How can a small protein hold on to a surface that mixes charged side chains, small hydrophobic patches and exposed loop backbone? Each asks for a different partner, and a single fold has to put those partners in place. The surface here belongs to a HIT family protein from Pseudalkalibacillus, and the binder is a helical miniprotein of 65 residues. All structures, and all verdicts on whether a change strengthens, weakens or maintains binding, are computed rather than measured.

Target sequence: MEKCVICEKHNQNLNSDMKIYEDDYSNIFHGPLTSGILGYLYIEPKRHVENYYEFSDQEVVEINSLVKKVTKMLTELLEVDRIYTVIISEAVRHQHFHLIPRTYEMELKGLDLIEQATQQKSIKPLDKLSVDKLIESLVNKLNT

Starting binder: QKSYRELFGSELIYEQYRDAENYQRNNKIEYTLENYAEVGALAYGIDVDKMRKKFKPIYDYEQKQ

Predicted complex (target, then binder):
């Protein structure tokens, strides 16, 4: 797993400025500012699993319970219409979830918005202060 | 072929470099070390000088290809 960016990030506590939450099963990070999507989150299981069917039953329960909780919190904080929950894991084979909020004001939807998020296609990067404020709100909600 | 960690010391830095490259391509920004550094700093809220230092080994390797 030394060749895995997610394992490296977890084991060396990298990208800590974007870190929101950690439990025994997962880490949560905000995505890059260049995605242009406030509340674009990664939920990253800690164990290096390359196919969804390789998760234990307990991992499935705990990780997906976290996904459910976090999508609700994002909806409450951001006034979004819906949140796309996507697993691809092609270039980075370590299974991970993309949570991509689609707000009412956004013009891109569906696969076009997913491409903006995952391929850094925004011409209008996020403001760091806005991201830091959202992270703080999520940290507070997740520590209840 | 050697892993990116072996070549550049970090899989994360290499991923960040490629993400910065994607942004530059999508916005028609020239691929210079300074532009990579500025985009990476923007994407991750990191000091431009620190990002340049992290990206330079990758940039230099790619110039030799």
């Amino acid at each position: 797993m030394e060749k895995c960016v997610i394992c490296e990030k977890h084991n060396q506590n990298l990208n800590s400025d974007m870190k929101i939450y950690e439990d025994d099963y997962s880490n949560i990070f905000h995505g890059p500012l260049t995605s242009g999507i406030l509340g674009y989150l990664y939920i990253e299981p800690k164990r290096h699993v390359e196919n969804y069917y390789e998760f234990s039953d307990q991992e499935v329960v705990e990780i997906n319970s976290l996904v459910k909780k976090v999508t609700k919190m994002l909806t409450e904080l951001l006034e979004v219409d819906r949140i796309y929950t996507v697993i691809i894991s092609e270039a980075v084979r370590h299974q991970h979830f993309h949570l991509i909020p689609r707000t009412y004001e956004m013009e891109l939807k569906g696969l076009d918005l997913i491409e903006q998020a995952t391929q850094q296609k925004s011409i209008k990067p996020l403001d760091k202060l806005s991201v830091d404020k959202l992270i703080e709100s999520l940290v507070n909600k997740l520590n209840t | 072929q050697k892993s990116y960690r072996e070549l550049f010391g970090s899989e994360l830095i290499y991923e960040q470099y490629r993400d910065a490259e994607n942004y530059q391509r999508n916005n028609k920004i020239e691929y210079t070390l300074e532009n990579y550094a500025e985009v990476g700093a923007l994407a991750y809220g990191i000091d431009v000088d620190k990002m340049r230092k992290k990206f330079k080994p990758i940039y230099d390797y790619e110039q030799k290809q």

Each mutant carries one change to the binder and is compared with the current lead, which is initially the starting design.

What does R5H do in helix 1, where the binder's Arg5 only grazes the target's Glu2 and Gln12?

Prediction: The change is predicted to be neutral, and the lead stays as it is. His5 finds no lasting partner. Elsewhere, the binder's Asp19 gains a hydrogen bond to the target's Gln120, while its Asn27 leaves the target's Ile123. Arginine probably contributes little at this stage.

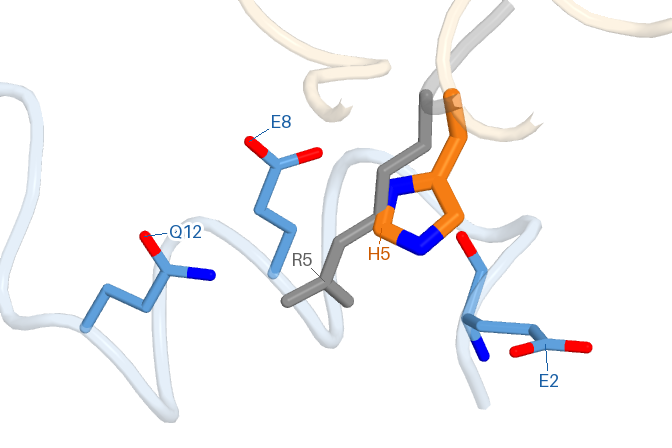
R5H near the target's Glu2, Glu8 and Gln12, with the old side chain gray, the new one orange and target residues blue. Here and below, any dashes link polar atoms that lie close in one sampled model; the description keeps to bonds found in a majority of the models.

In helix 2, the binder's Glu11 lies against the target's Lys3, Val5 and Glu8, and its backbone hydrogen-bonds to Glu8. How does E11K fare?

Prediction: A predicted loss, so Glu11 stays. The mutant cannot be placed on the target with confidence. Reversing the charge beside the target's Lys3 may turn attraction into repulsion.

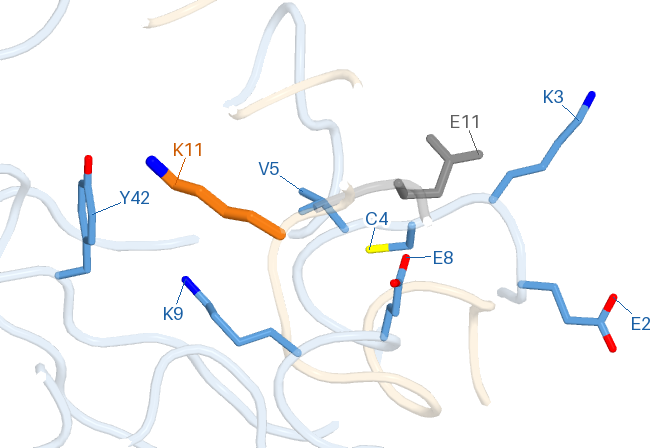
E11K laid onto the earlier pose, with the target's Lys3, Val5 and Glu8 among the residues drawn.

What about E11S, which puts a small, uncharged residue in place of the same glutamate beside the target's Lys3, Val5 and Glu8?

Prediction: This too is expected to hurt and is dropped, with no reliable binding pose emerging. Repulsion cannot account for serine, so both results suggest that glutamate supplies something useful, probably its reach together with its negative charge.

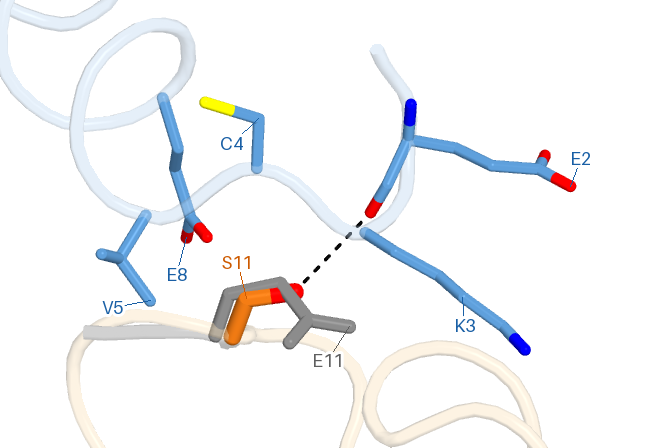
E11S beside the target's residues Glu2 to Val5 and Glu8.

The binder's Gln24, also in helix 2, has no steady contact with the target. What follows from Q24M?

Prediction: Binding is expected to stay about the same, and the change is not adopted. Methionine finds no partner either, so its hydrophobic side chain apparently has nothing on the target to cover.

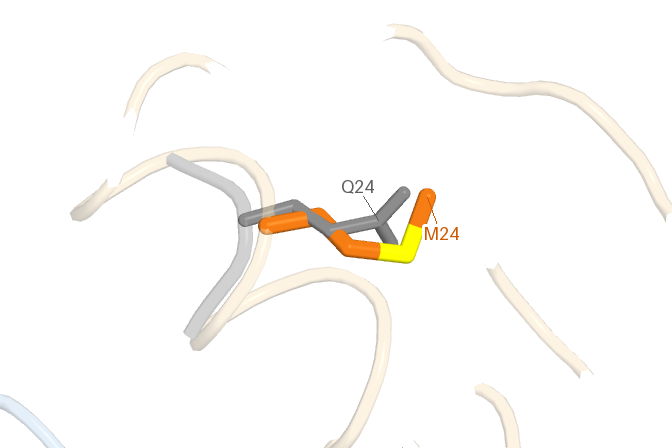
Q24M, with no target residue close enough to be drawn.

Ser10, in a binder loop, hydrogen-bonds to the target's Glu8. What is the effect of S10E?

Prediction: The mutant is expected to be a weaker binder and is set aside. Its position on the target is uncertain. A serine hydroxyl can donate a hydrogen bond to a carboxylate, whereas a second carboxylate would probably repel it.

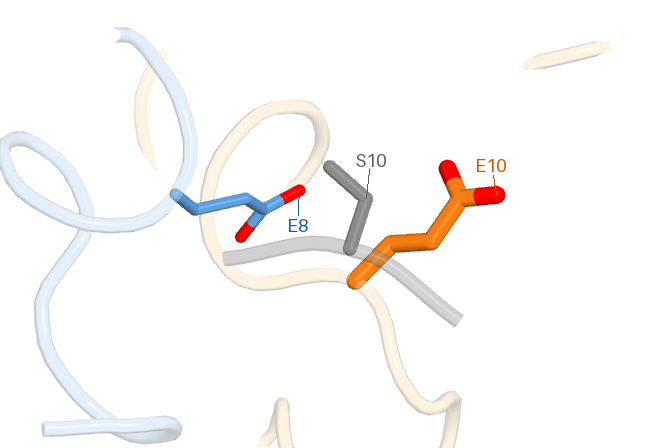
S10E laid onto the earlier pose, next to the target's Glu8.

In helix 3, the binder's Ala43 rests on the target's Thr34 and forms a main-chain hydrogen bond with the backbone of its Leu33. How does A43M compare?

Prediction: It is predicted to be deleterious, and alanine remains. No convincing complex is obtained. Two backbones must come close to share a hydrogen bond, which may leave too little room for methionine.

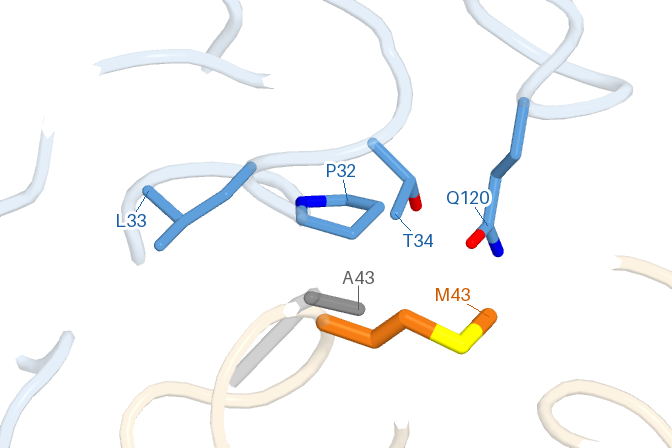
A43M beside the target's Pro32, Leu33, Thr34 and Gln120.

E15D shortens an acidic side chain in helix 2 that leans on the target's Val5. What happens?

Prediction: A predicted gain makes this mutant the current lead. Asp15 still touches the target's Val5, and the binder's Asp19 gains a hydrogen bond to the target's Gln120. That bond also appears with the neutral R5H, so the contacts do not clearly explain the gain. The shorter side chain may simply fit more easily.

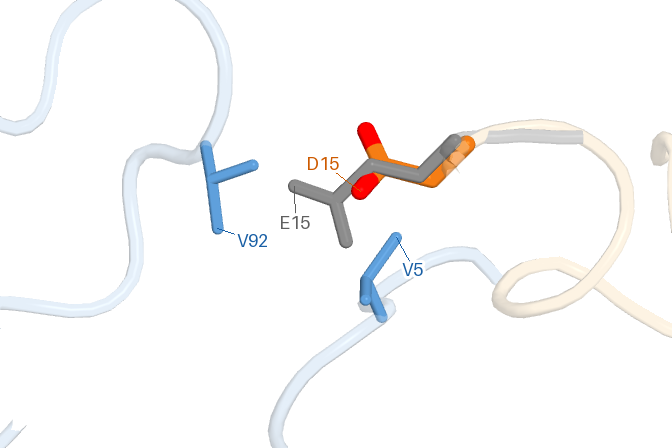
E15D with the target's Val5 and Val92.

The binder's Leu42, in helix 3, contacts the target's Thr34 and Pro125. Where does L42V lead?

Prediction: It is expected to help and is carried forward alongside E15D. Val42 keeps only the Pro125 contact, but helix 2 finds new partners: the binder's Asn22 meets the target's Gln120, and its Tyr23 packs against the target's Pro125 and hydrogen-bonds to the backbone of Ile123. The binder's Asp19 loses its hydrogen bond to Gln120, and its Asn27 comes away from Ile123. A smaller hydrophobic residue plausibly lets this target loop settle against the tyrosine.

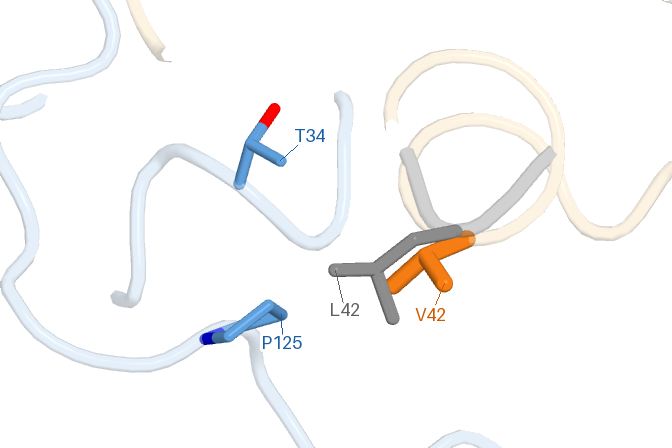
L42V with the target's Thr34 and Pro125.

Lys54 sits in the binder's helix 4 and makes no lasting contact with the target. What does K54L do?

Prediction: The predicted loss is large, and the lead keeps its lysine. The mutant has no dependable pose. Interface contacts do not explain this, though exchanging a charged residue for a hydrophobic one might disturb the binder's own fold.

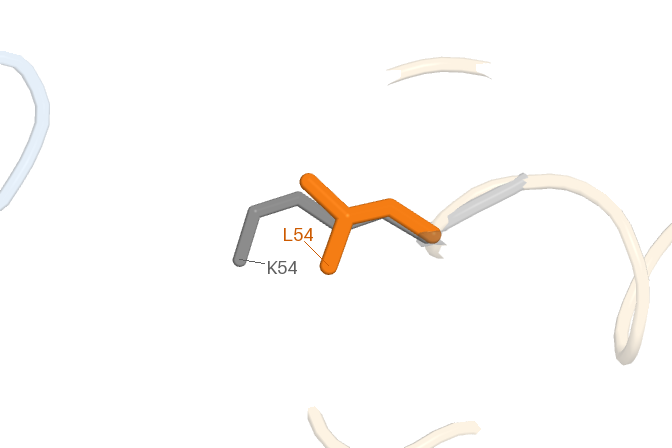
K54L, with no target residue near enough to show.

In helix 2, the binder's Asn26 hydrogen-bonds to the backbone of the target's Gln119 and Gln120 and lies against its Lys121. How does N26Q, an amide one carbon longer, perform?

Prediction: It is expected to be a much weaker binder and is discarded. Where it would sit on the target is unclear. Backbone partners have little freedom to move, so the extra carbon probably carries the amide out of position.

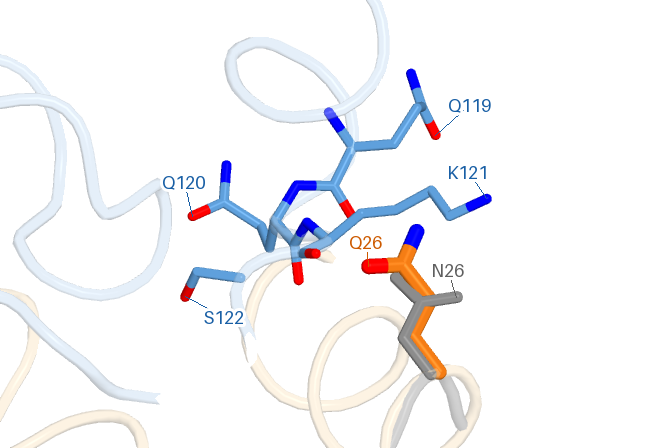
N26Q laid onto the earlier pose, beside the target's residues Gln119 to Ser122.

The binder's Asp19, in helix 2, now packs against the target's Gln120 without a hydrogen bond. What comes of D19T?

Prediction: A large predicted gain, and Thr19 joins Asp15 and Val42 in the current lead. Threonine keeps the Gln120 contact and adds one with the target's Pro32. Its methyl group likely suits the nonpolar proline ring, and removing a charge may lower the cost of shielding this spot from water.

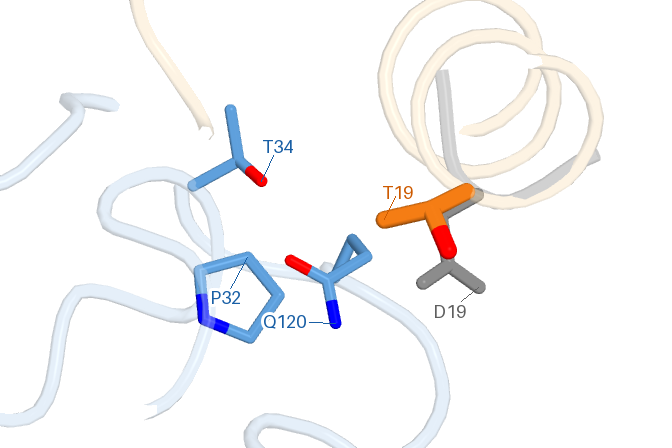
D19T with the target's Pro32, Thr34 and Gln120.

N26D keeps the shape of the binder's Asn26 but makes it an acid. How does that suit its partners, the target's Lys121 and the backbone of Gln119 and Gln120?

Prediction: The change is expected to hurt badly and is not kept. No trustworthy pose is found. Aspartate lacks the amide NH2 that can donate hydrogen bonds to backbone carbonyls. Taken with N26Q, this suggests that the position needs both a donor and the length of asparagine.

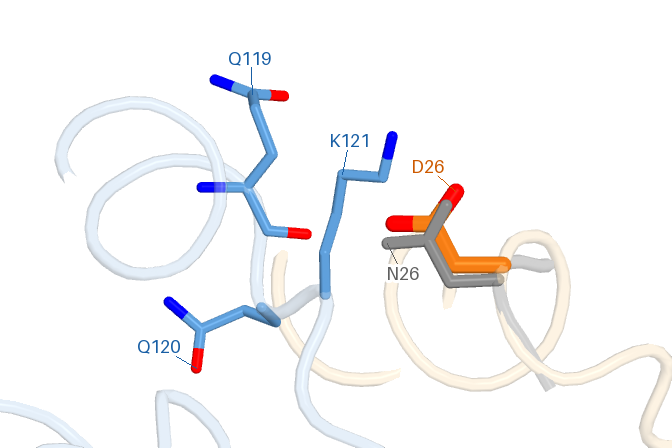
N26D laid onto the earlier pose, beside the target's Gln119, Gln120 and Lys121.

The binder's Tyr44, in helix 3, rests on the target's Pro32. What is the result of Y44F, which removes only the hydroxyl?

Prediction: It is predicted to be strongly deleterious, so tyrosine stays. Phe44 still packs against Pro32, and the contacts leave the loss unexplained. The hydroxyl appears to matter, perhaps through a polar interaction that holds the ring in place.

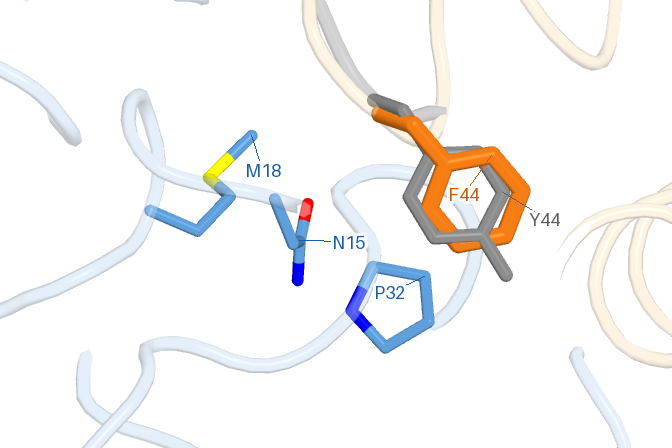
Y44F with the target's Asn15, Met18 and Pro32.

How does A43Y fare, placing an aromatic ring where the binder's alanine meets the target's Thr34 and the backbone of Leu33?

Prediction: A large loss is predicted, the binding arrangement becomes uncertain, and the mutant is dropped. As with methionine, the likely cause is bulk that holds the two backbones apart.

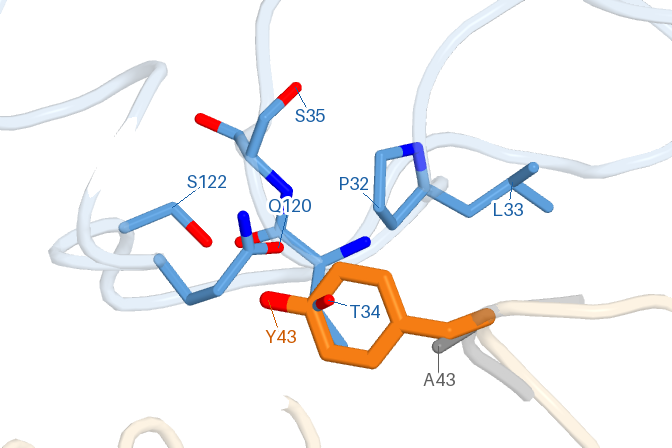
A43Y laid onto the earlier pose, with the target's Pro32, Leu33 and Thr34 among the residues drawn.

The binder's Val39, in helix 3, just brushes the target's Thr34. What does V39S bring?

Prediction: The lead is unchanged, as this mutant is expected to bind much more weakly. Ser39 has no steady target contact. The binder's Asn22 also leaves the target's Gln120, while its Tyr23 and Asn26 lose their hydrogen bonds to the backbone of Ile123 and Gln120, respectively. Valine may therefore work indirectly, supporting the packing that positions helix 2.

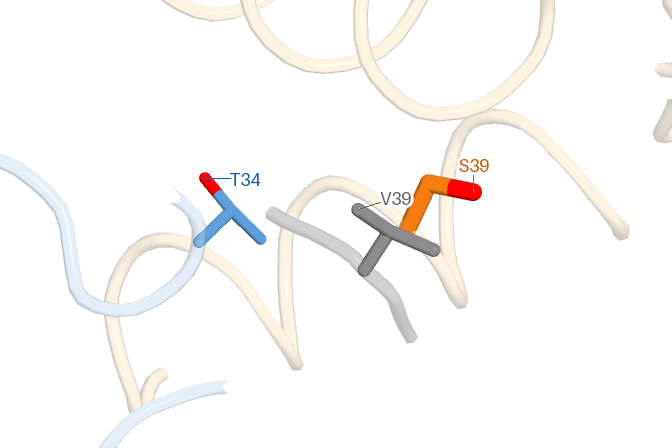
V39S near the target's Thr34.

In helix 2, the binder's Leu12 covers the target's Val5 and Leu14, and its backbone hydrogen-bonds to the target's Glu8. What happens with L12R?

Prediction: It is expected to hurt considerably and is left behind. The modelled complex is unreliable. A long, charged side chain is probably a poor match for a hydrophobic patch, even with a glutamate nearby.

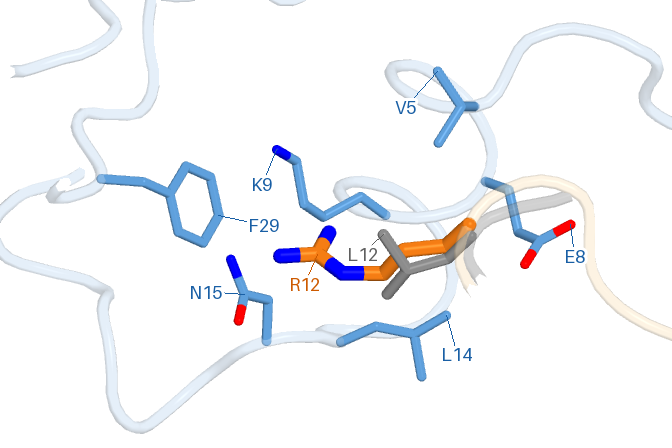
L12R laid onto the earlier pose, with the target's Val5, Glu8 and Leu14 among the residues drawn.

In the current lead, Asn27 of helix 2 hydrogen-bonds to the backbone of the target's Ser122. How does N27I compare?

Prediction: A large predicted loss keeps asparagine in place. The mutant yields no clear binding pose. An isoleucine side chain cannot form hydrogen bonds and would likely leave that polar backbone without a partner.

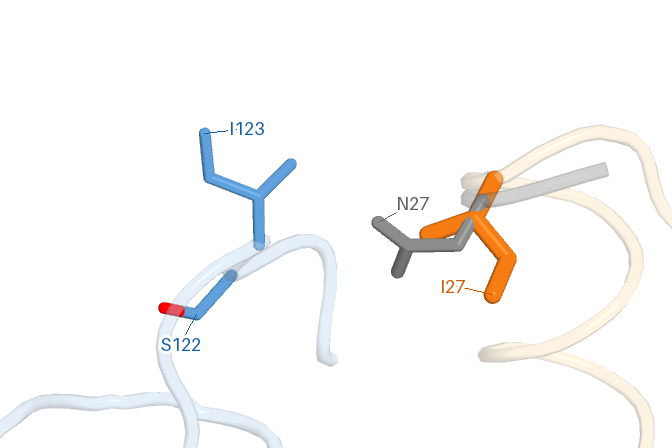
N27I beside the target's Ser122 and Ile123.

Y44N trades the binder's aromatic ring on the target's Pro32 for a small polar amide. What is the effect?

Prediction: This change is predicted to be highly deleterious and is not adopted. Its pose cannot be settled. Since phenylalanine also fares poorly, the position seems to need the ring and the hydroxyl together.

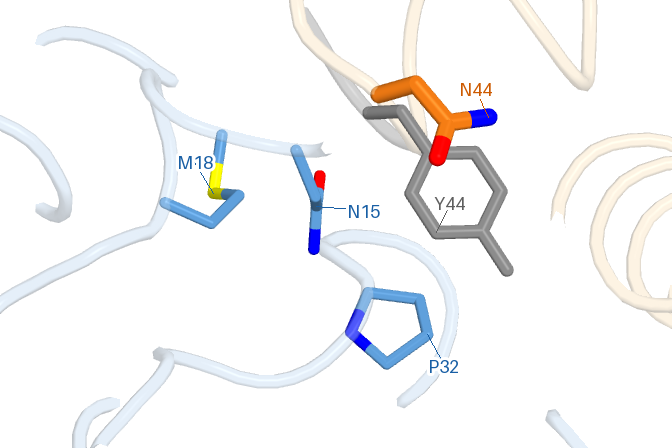
Y44N laid onto the earlier pose, near the target's Asn15, Met18 and Pro32.

Ser3, in a loop near the binder's N terminus, touches the target's Lys3. What does S3K do?

Prediction: The mutant is expected to be a far weaker binder, so serine stays. No well-defined complex results. Two lysines side by side probably repel each other, and the larger residue may also crowd the contact.

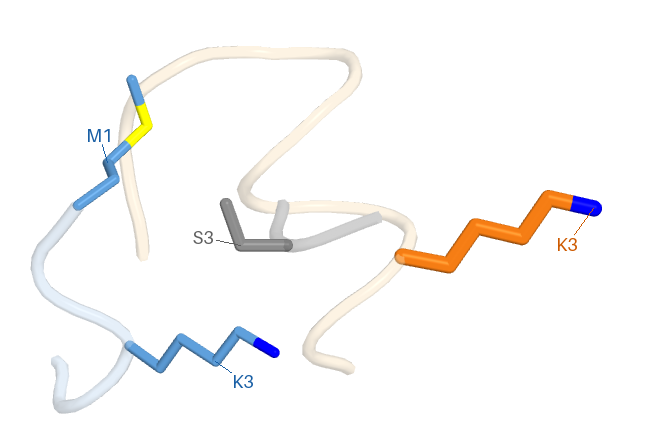
S3K laid onto the earlier pose, near the target's Met1 and Lys3.

The best design overall is E15D+D19T+L42V. It is expected to be a much stronger binder than the starting design, and its interface is modelled with confidence. Although unchanged, the binder's Arg5 now contacts the target's Met1 and Glu2 and forms a salt bridge with its Glu8.

Final binder: QKSYRELFGSELIYDQYRTAENYQRNNKIEYTLENYAEVGAVAYGIDVDKMRKKFKPIYDYEQKQ

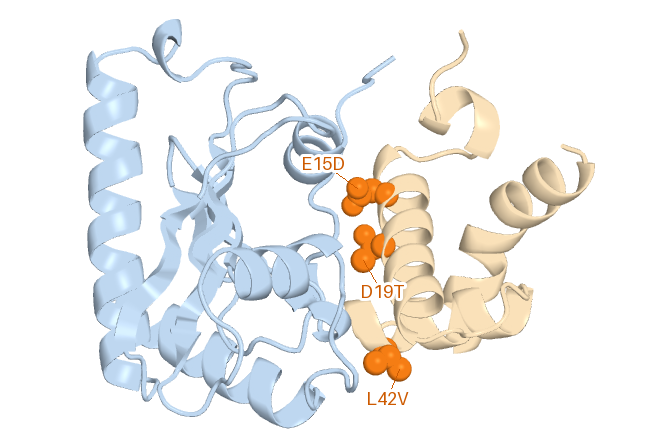
The final complex, with the target pale blue, the binder pale orange and the side chains that differ from the start as orange spheres.

What does this target want from a binder? Along its N-terminal stretch, the predictions favor a hydrogen-bond donor at binder position 10 for the target's Glu8, glutamate at 11 beside its Lys3, hydrophobic leucine at 12 over its Val5 and Leu14, and the shorter acid at 15. They disfavor lysine at binder positions 3 and 11, an acid at 10 and arginine at 12.

Around the target's Pro32 to Thr34, they favor uncharged threonine at binder position 19, small alanine at 43 so the backbones can meet, and tyrosine with its hydroxyl at 44. The target's loop from Gln119 to Pro125 is best served in these models by the binder's Asn26, Asn27 and Tyr23, which hydrogen-bond to its backbone, and by compact valine at 42. The predictions argue against bulk at 43, a longer or acidic residue at 26 and isoleucine at 27. They also favor keeping the binder's Val39 and Lys54, which appear to matter despite having little or no contact with the target.